Interviewer: The target is a PD-(D/E)XK nuclease family protein from Bradyrhizobium, possibly just one domain, and the binder is a 78-residue minibinder.

Target sequence: ARAVLGYLARNADGWSEQEQAALVDQVLGLIADPRFAAVFAPGSRAEVSIVGRLERPGQPKALVSGQIDRLVVTPTDVLIVDFKTNHAPPRTAAEAPRGYVRQLALYRAVLARLYPQLPVRAALLWTETTEIMEISASALDAALA

Starting binder: HYTEEEEKQIAKENLEELLKELEEALMELYHRLVDITFDPEAAEESLAKGVTEETVKELIKRAKSIIELTKRMIEALN

In silico complex, binder last:
């Protein structure tokens, strides 16, 4: 960090000393915040890959594969969350891109076989706005119908 | 002893490493947001440490701001 600041102080076109100091201050402020350290307690989970076959009446078996950005399993529910980086994300679930809803529905169908005693829920996390949008079971069912 | 071009390259590499670390931290913050939002046990454990859903959202916003600044500084070195 100090070498970066030294270089920028000598050579930065379009960067002020205020902008350089702002980077250092923000990084130090974030690192020094004890709440930040608390978030990174041990126990991180990796992306989950799934592969499964989907059987629907009157259709050939389909291979479903992909990576789930976050899987949460509790005693009562399974939740799938995919992170989407779209600019200007939709404000309501009804406006979510149908391809995204269908992909979640396929993941849900595969996971329902793995967790037959738990409901499987699905959501999109829009990274631009940091908003989590749960997609209803009826919408997920409709996407596969 | 480093030339001006070598110092520029060293600074760029340091900023790129910082950017990588920040993006990894941001991903972990998103994971924690999901966990806290949907897993009551995770929410309880986080609250015991003073971390709520709103805390994580604030940290995400701060990390995103730093990432954007870091990216602008890297671009300035090109």
């Amino acid at each position: 960090a100090r070498a970066v600041l030294g270089y920028l102080a000598r050579n930065a076109d379009g960067w002020s000393e205020q902008e350089q100091a702002a980077l250092v201050d923000q990084v130090l402020g974030l690192i020094a915040d004890p709440r930040f350290a608390a978030v990174f307690a041990p126990g991180s989970r990796a992306e989950v890959s799934i592969v499964g076959r989907l059987e629907r009446p009157g259709q050939p078996k389909a291979l479903v594969s992909g990576q789930i950005d976050r899987l949460v399993v509790t005693p009562t529910d399974v939740l799938i969350v995919d992170f989407k980086t779209n600019h200007a994300p939709p404000r309501t679930a009804a406006e979510a891109p149908r391809g995204y809803v269908r992909q979640l529905a396929l993941y849900r169908a595969v996971l329902a076989r793995l967790y037959p005693q738990l409901p499987v829920r699905a959501a999109l996390l829009w990274t631009e706005t940091t908003e989590i949008m749960e997609i209803s079971a009826s919408a997920l069912d409709a996407a596969l119908a | 002893h480093y030339t001006e071009e070598e110092e520029k390259q060293i600074a760029k590499e340091n900023l790129e490493e910082l950017l990588k670390e920040l993006e990894e931290a941001l991903m972990e913050l998103y994971h924690r947001l999901v966990d806290i939002t949907f897993d009551p046990e995770a929410a309880e454990e986080s609250l015991a440490k003073g971390v709520t859903e709103e805390t994580v959202k604030e940290l995400i916003k701060r990390a995103k701001s730093i990432i954007e600044l870091t990216k602008r500084m890297i671009e300035a070195l090109n």

How does the binder sit?

Designer: Mainly through its first and third helices. The first crosses the target's Phe36, Val39 and Phe40 and reaches its strands, where binder Asp35 forms a salt bridge with Arg70. The third lies along the target helix bearing Leu23, Gln26, Val27 and Leu30. All structures and binding effects here are computed estimates that experiments would have to confirm.

Interviewer: What consequence does L18M/A25V/R62H have for binding?

Designer: Essentially none is predicted, so the starting design remains the parent sequence, the one we build on. Binder Met18 reaches the target's Leu5, Leu8 and Leu23, but Val25 loses target Phe40, and His62 gives up a salt bridge to target Asp33. Gains and losses may cancel.

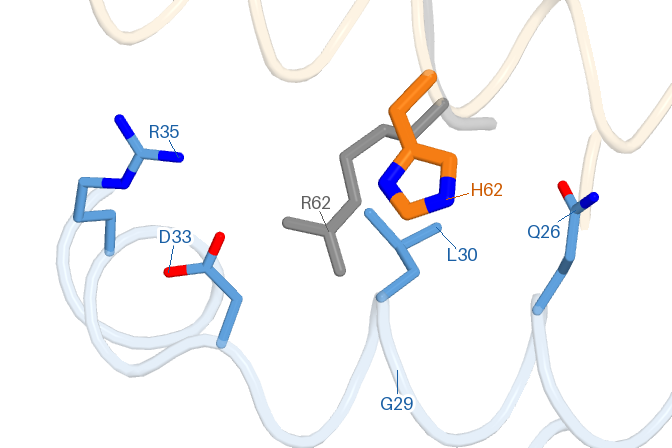
R62H near target Gly29, Leu30, Asp33 and Arg35, with the old side chain gray, the new one orange and target residues blue. Only one of the repeated predictions is pictured each time, with dashes for its possible hydrogen bonds; the discussion ignores those that don't recur across predictions.

Interviewer: Which way does R32K/I36V/E41K shift affinity?

Designer: Downward, by prediction. In the binder's first helix, Lys32 still meets target Val39 but lacks arginine's hydrogen bond to its backbone. Binder positions 36 and 41 make no lasting contact before or after, and the cause isn't isolated.

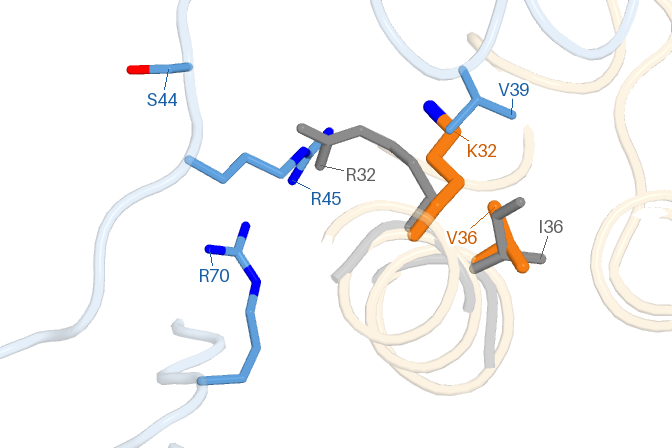
R32K and I36V with target Val39, Ser44, Arg45 and Arg70.

Interviewer: Does R32K/L47A/L59F enhance binding?

Designer: No, predicted binding is about unaltered. Binder Lys32 again loses that hydrogen bond, while position 47 stays off the interface. In the third helix, Phe59 adds the target's Leu30, Asp33 and Val39 to leucine's contacts with Arg35 and Phe36, perhaps compensating.

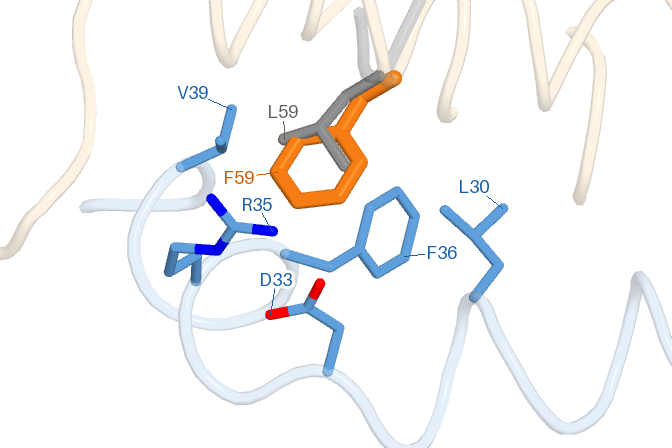
L59F among target Leu30, Asp33, Arg35, Phe36 and Val39.

Interviewer: What does E28A/I66Y/L69R do to binding?

Designer: Predicted binding becomes stronger, and this becomes the parent sequence. Binder Arg69 keeps leucine's contact with target Leu23 and adds a hydrogen bond to Gln26. Tyr66 lays a broader side chain over the target's Gln26, Val27 and Leu30, and Ala28 removes a charge beside hydrophobic target Phe40. Any of these could contribute.

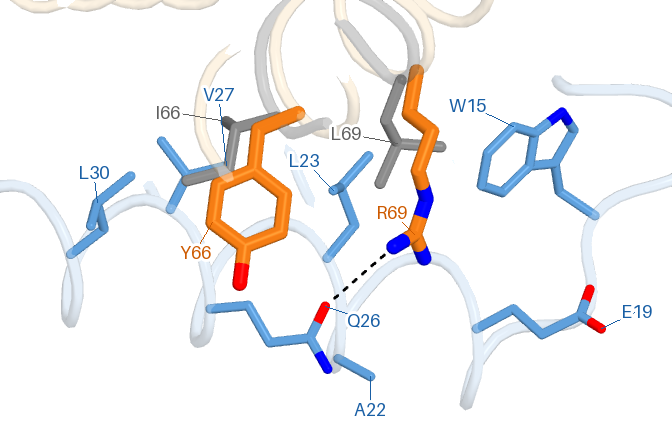
I66Y and L69R along target Leu23, Gln26, Val27 and Leu30.

Interviewer: In which direction does K8D/D35Q move affinity?

Designer: Neither; it likely stays about level, and the parent sequence stands. Binder Gln35 forfeits the salt bridge with target Arg70, while Asp8, early in the first helix, gains a hydrogen bond to target Asn11. One may offset the other.

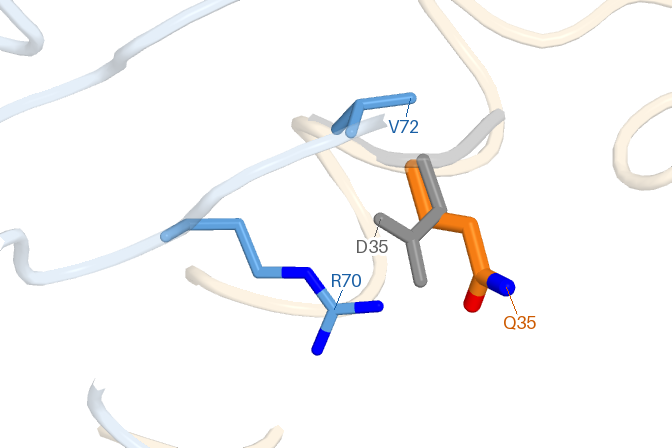
D35Q beside target Arg70 and Val72.

Interviewer: Does L18Q/E21Q improve binding?

Designer: No, it is predicted to reduce binding. Binder Gln18 still meets target Val27, but a polar amide probably suits that hydrophobic neighbor less than leucine does. At binder position 21, a faint contact with target Ile31 disappears.

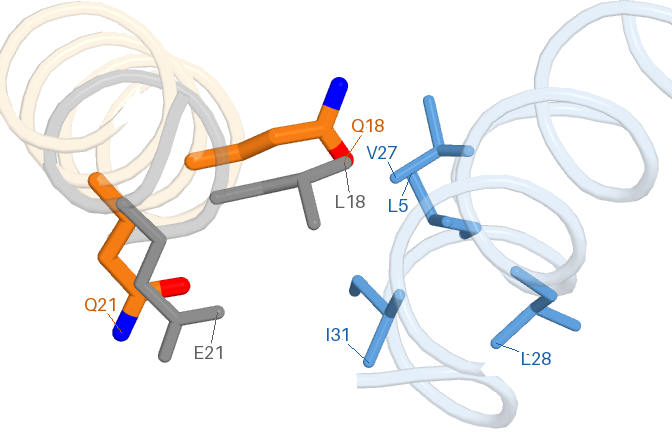
L18Q and E21Q near target Val27, Leu28 and Ile31.

Interviewer: What follows from L18Y/G50F/R72V?

Designer: Much weaker predicted binding. Binder Tyr18 adds target Leu28, Phe50 in a binder loop settles against target Arg35, and Val72 meets target Trp15. Yet binder His31 loses its hydrogen bonds to the target's Asp69 and Arg70. The bulky rings may disturb the fit despite adding contact.

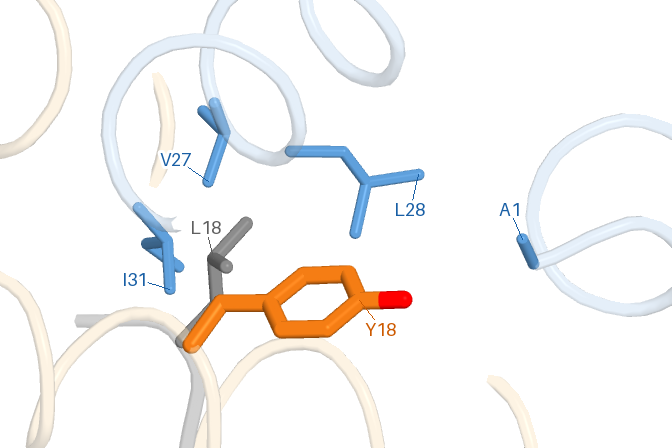
L18Y near target Val27, Leu28 and Ile31.

Interviewer: Where does L18E/V34A/A63S take affinity?

Designer: Downward; it likely drops. Binder Glu18 brings a charge to target Val27 and only grazes it. Ala34 keeps valine's partners, the target's Arg70 and Val81, with less side chain to cover them, and Ser63 remains marginal near target Leu30. Reduced hydrophobic contact is a plausible cause.

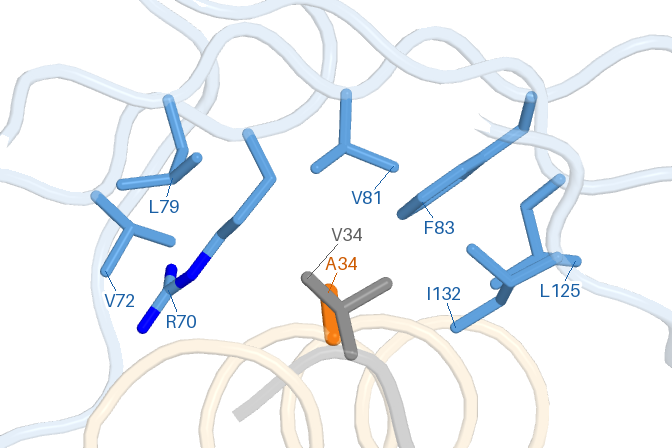
V34A facing target Arg70, Val81 and Phe83.

Interviewer: Is binding enhanced by L18F/D35N/K64Y?

Designer: No, the prediction is far poorer, and the binder's placement is too uncertain to describe new contacts. In the parent sequence, Leu18 meets target Val27, Asp35 pairs with target Arg70, and Lys64 hydrogen-bonds to the backbone of target Thr127 and Glu128. Changing all three together may be too disruptive.

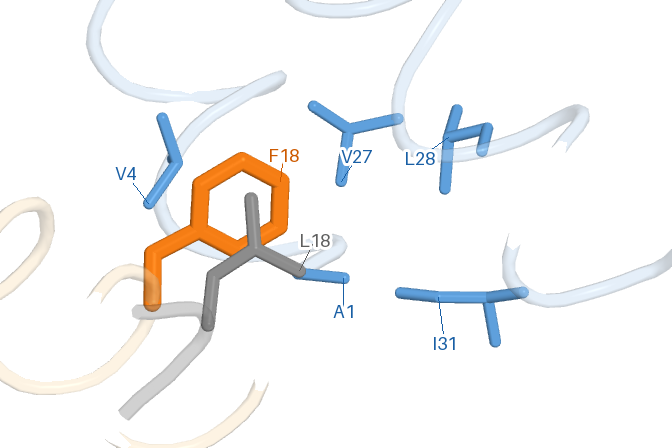
L18F with target Val4, Val27, Leu28 and Ile31.

Interviewer: What consequence does L29F/R32Q/T37H have?

Designer: Modelled binding becomes stronger, and all three substitutions enter the parent sequence. Binder Phe29 extends leucine's contacts with the target's Phe36 and Phe40 to Leu30, as a larger ring might in a hydrophobic patch. Gln32 sheds a positive charge and touches target Phe36 as well as Val39. His37, like threonine, rests on target Ile132. The credit can't be divided.

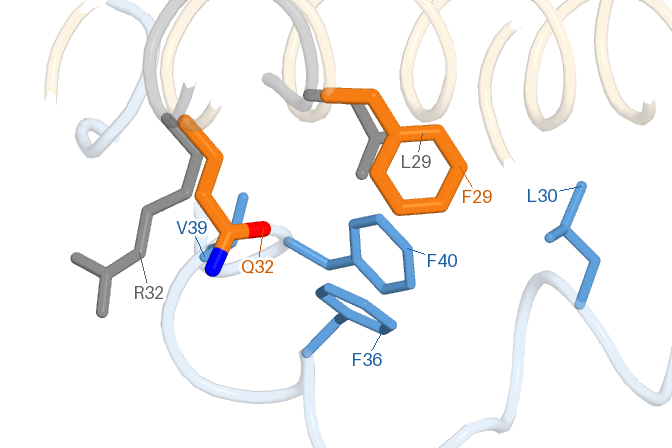
L29F and R32Q against target Leu30, Phe36, Val39 and Phe40.

Interviewer: Which way does A28W/H37W/R72I shift affinity?

Designer: Sharply downward, by prediction. Binder Trp28 keeps the target's Val39 and Arg45 but loses Phe40, suggesting it fits less well than alanine. Trp37 finds no partner beyond target Ile132, and Ile72 loses a faint contact with target Trp15. Binder His31 also loses its side-chain hydrogen bond with target Arg70, though a backbone one appears.

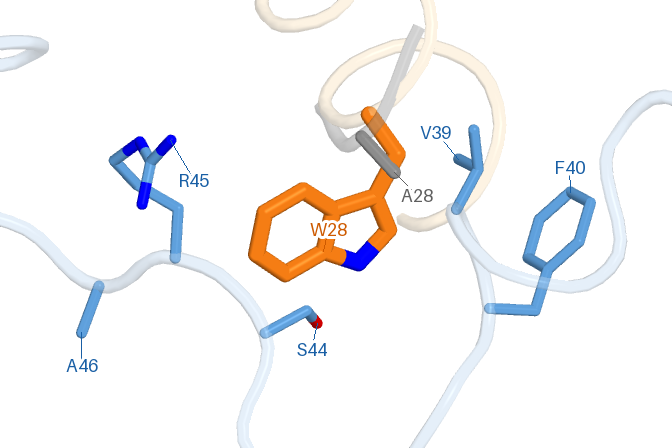
A28W near target Val39, Phe40 and Arg45.

Interviewer: Does F29I/D35Y/L59A enhance binding?

Designer: No, it greatly reduces predicted binding. Binder Ile29 and Ala59 keep target Phe36, but both lose Leu30, and Ile29 also loses Phe40. Tyr35 trades the salt bridge with target Arg70 for a hydrogen bond to the backbone of target Ala41. That seems poor compensation for a thinner hydrophobic core.

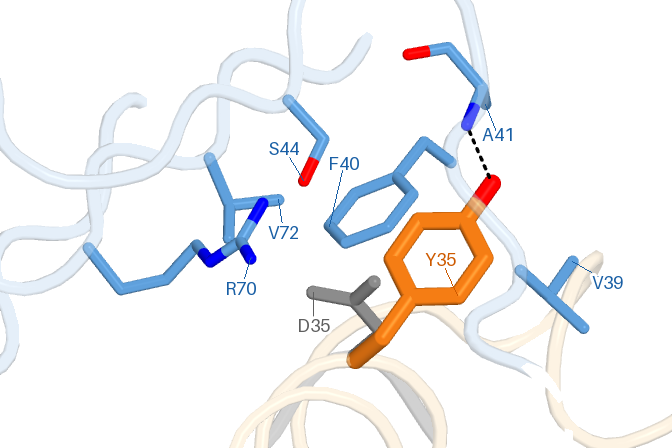
D35Y with target Ala41, Ser44 and Arg70.

Interviewer: What does Q32K/Y66I do?

Designer: It weakens computed binding. Binder Lys32 restores a positive charge and loses target Phe36. Ile66 keeps the target's Gln26, Val27 and Leu30 but misses Leu23, which tyrosine reaches in this parent sequence. Either could matter.

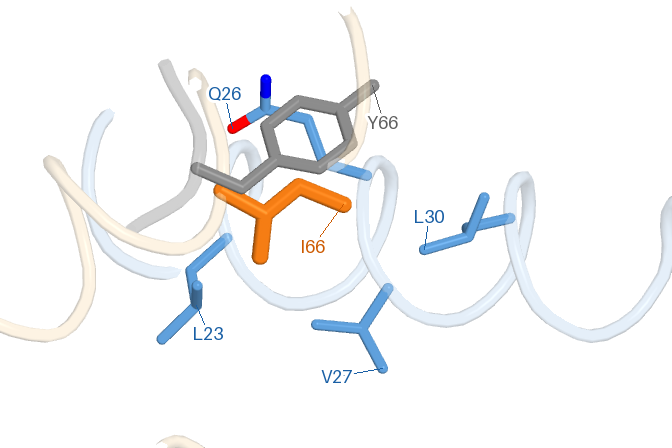
Y66I against target Leu23, Gln26, Val27 and Leu30.

Interviewer: In which direction does L33Q/G50A/A76S move affinity?

Designer: Steeply down, in the prediction. Binder Gln33, like leucine, only skims the target's Leu125 and Ile132, while Ala50 and Ser76 are peripheral. The binder's Lys8 and Ala11 lose target Tyr7, but the contacts hardly explain so large a drop. The binder's own fold might be affected.

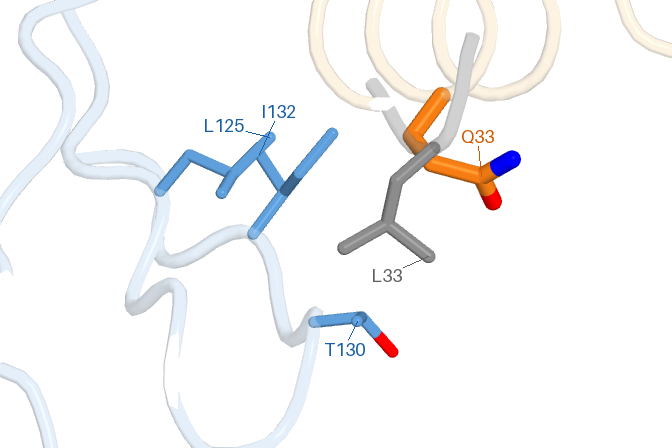
L33Q near target Leu125, Thr130 and Ile132.

Interviewer: Does D35N/D39E strengthen binding?

Designer: No, predicted binding falls. Binder Asn35 reduces the salt bridge with target Arg70 to a neutral hydrogen bond, and the binder's His31 and Val34 lose interactions with that arginine too. Glu39, in the following loop, adds target Val72 to Thr74, apparently without making up the difference.

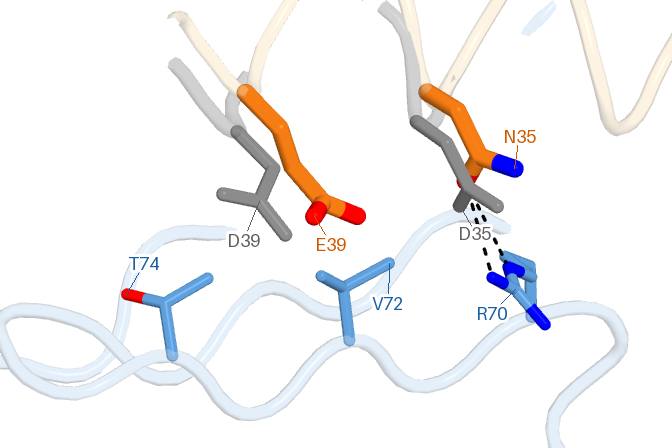
D39E and D35N beside target Arg70, Val72 and Thr74.

Interviewer: What is the effect of G50W/T55K/L77F?

Designer: Binding is expected to weaken. Near the binder's tail, Phe77 leaves the target's Tyr7 and Leu8 for Ala9 and Ala12, and binder Glu7 loses a salt bridge to target Arg10. Trp50 gains target Arg35 and Phe36, while Lys55 makes no lasting contact. That end of the interface may be unsettled.

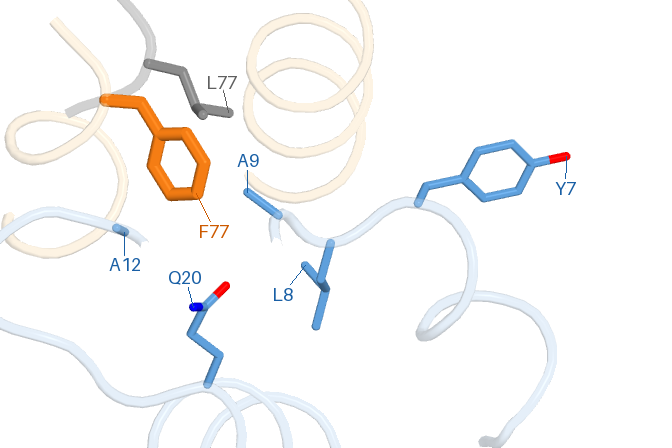
L77F near target Tyr7, Leu8, Ala9 and Ala12.

Interviewer: Where does H37T/Y66I/R72K take affinity?

Designer: Downward; it likely drops. Binder Ile66 again misses target Leu23, Thr37 keeps target Ile132, and Lys72 loses a faint contact with target Trp15. The binder also shifts, shedding contacts with the target's Val4, Tyr7 and Arg10. A second decline with Y66I points toward tyrosine, without isolating it.

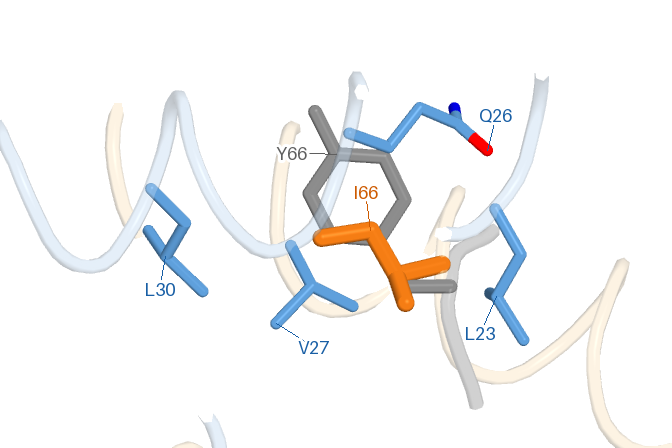
Y66I beside target Leu23, Gln26, Val27 and Leu30.

Interviewer: Does Q32A/L59Q enhance binding?

Designer: Yes, it is predicted to, and it becomes the parent sequence. Binder Ala32 keeps target Val39 and releases Phe36, while binder Phe29 gains Val39, so alanine may leave the ring more room. Gln59 preserves leucine's contacts with the target's Leu30 and Phe36, and its polar tip might suit the nearby Asp33 and Arg35, though no new bond appears.

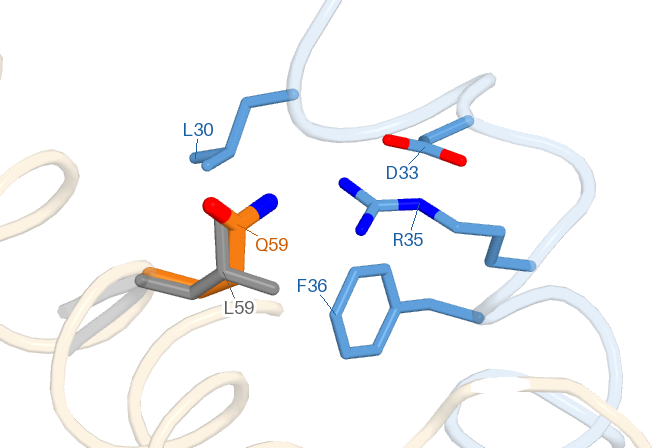
L59Q near target Leu30, Asp33, Arg35 and Phe36.

Interviewer: What consequence does E7L/Y30F have?

Designer: Predicted binding becomes weaker. Binder Leu7 adds target Tyr7 to its contact with Ala3, and Phe30 keeps tyrosine's partners, the target's Phe83, Leu125 and Thr127. Both substitutions remove polar groups, but the contacts don't explain the decline.

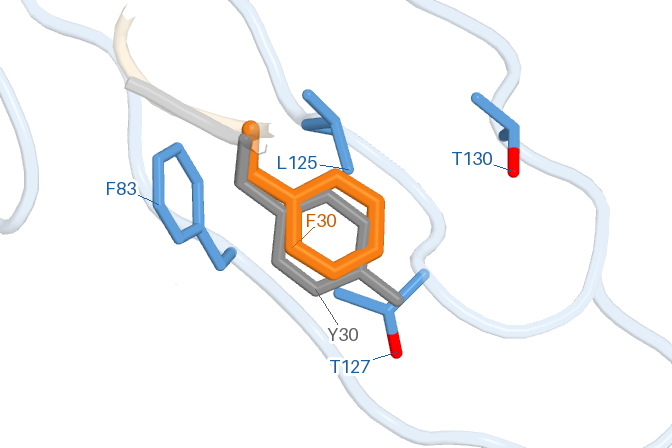
Y30F against target Phe83, Leu125 and Thr127.

Interviewer: Which design is best overall?

Designer: The one carrying E28A/L29F/R32A/T37H/L59Q/I66Y/L69R relative to the start. It is predicted to bind far better, with a confidently modelled interface.

Final binder: HYTEEEEKQIAKENLEELLKELEEALMAFYHALVDIHFDPEAAEESLAKGVTEETVKEQIKRAKSYIERTKRMIEALN

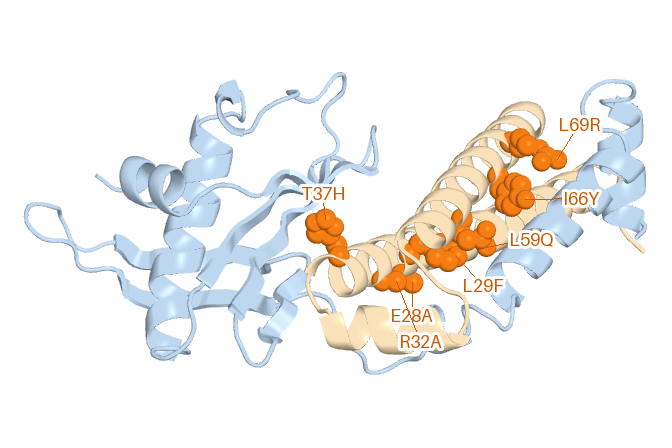
The whole final complex, with the target pale blue, the binder pale orange and side chains that differ from the start as orange spheres.

Interviewer: What does this target want from a binder?

Designer: The predictions favor covering its Leu30, Phe36, Val39 and Phe40 with an aromatic ring at binder position 29, flanked by small residues at 28 and 32, and with something longer than alanine, such as glutamine, at 59. Along the target's Leu23 to Leu30, they favor binder Tyr66, Arg69 for its hydrogen bond to target Gln26, and a flexible hydrophobic residue at binder position 18.

On the target's strands, the binder's Tyr30, Val34, His37 and Phe38 supply the packing, with His31 and Asp35 engaging target Arg70, although one variant tolerates losing the salt bridge. At the edges, binder Lys64 bonds to the target's backbone, and Leu77 meets target Tyr7.

Substitutions always come in groups here, so each preference is an inference. The predictions argue against polar or aromatic residues at binder position 18, tryptophan at 28 or 37, lysine at 32, and replacing the binder's Gly50 or Arg72, even where a change adds contact.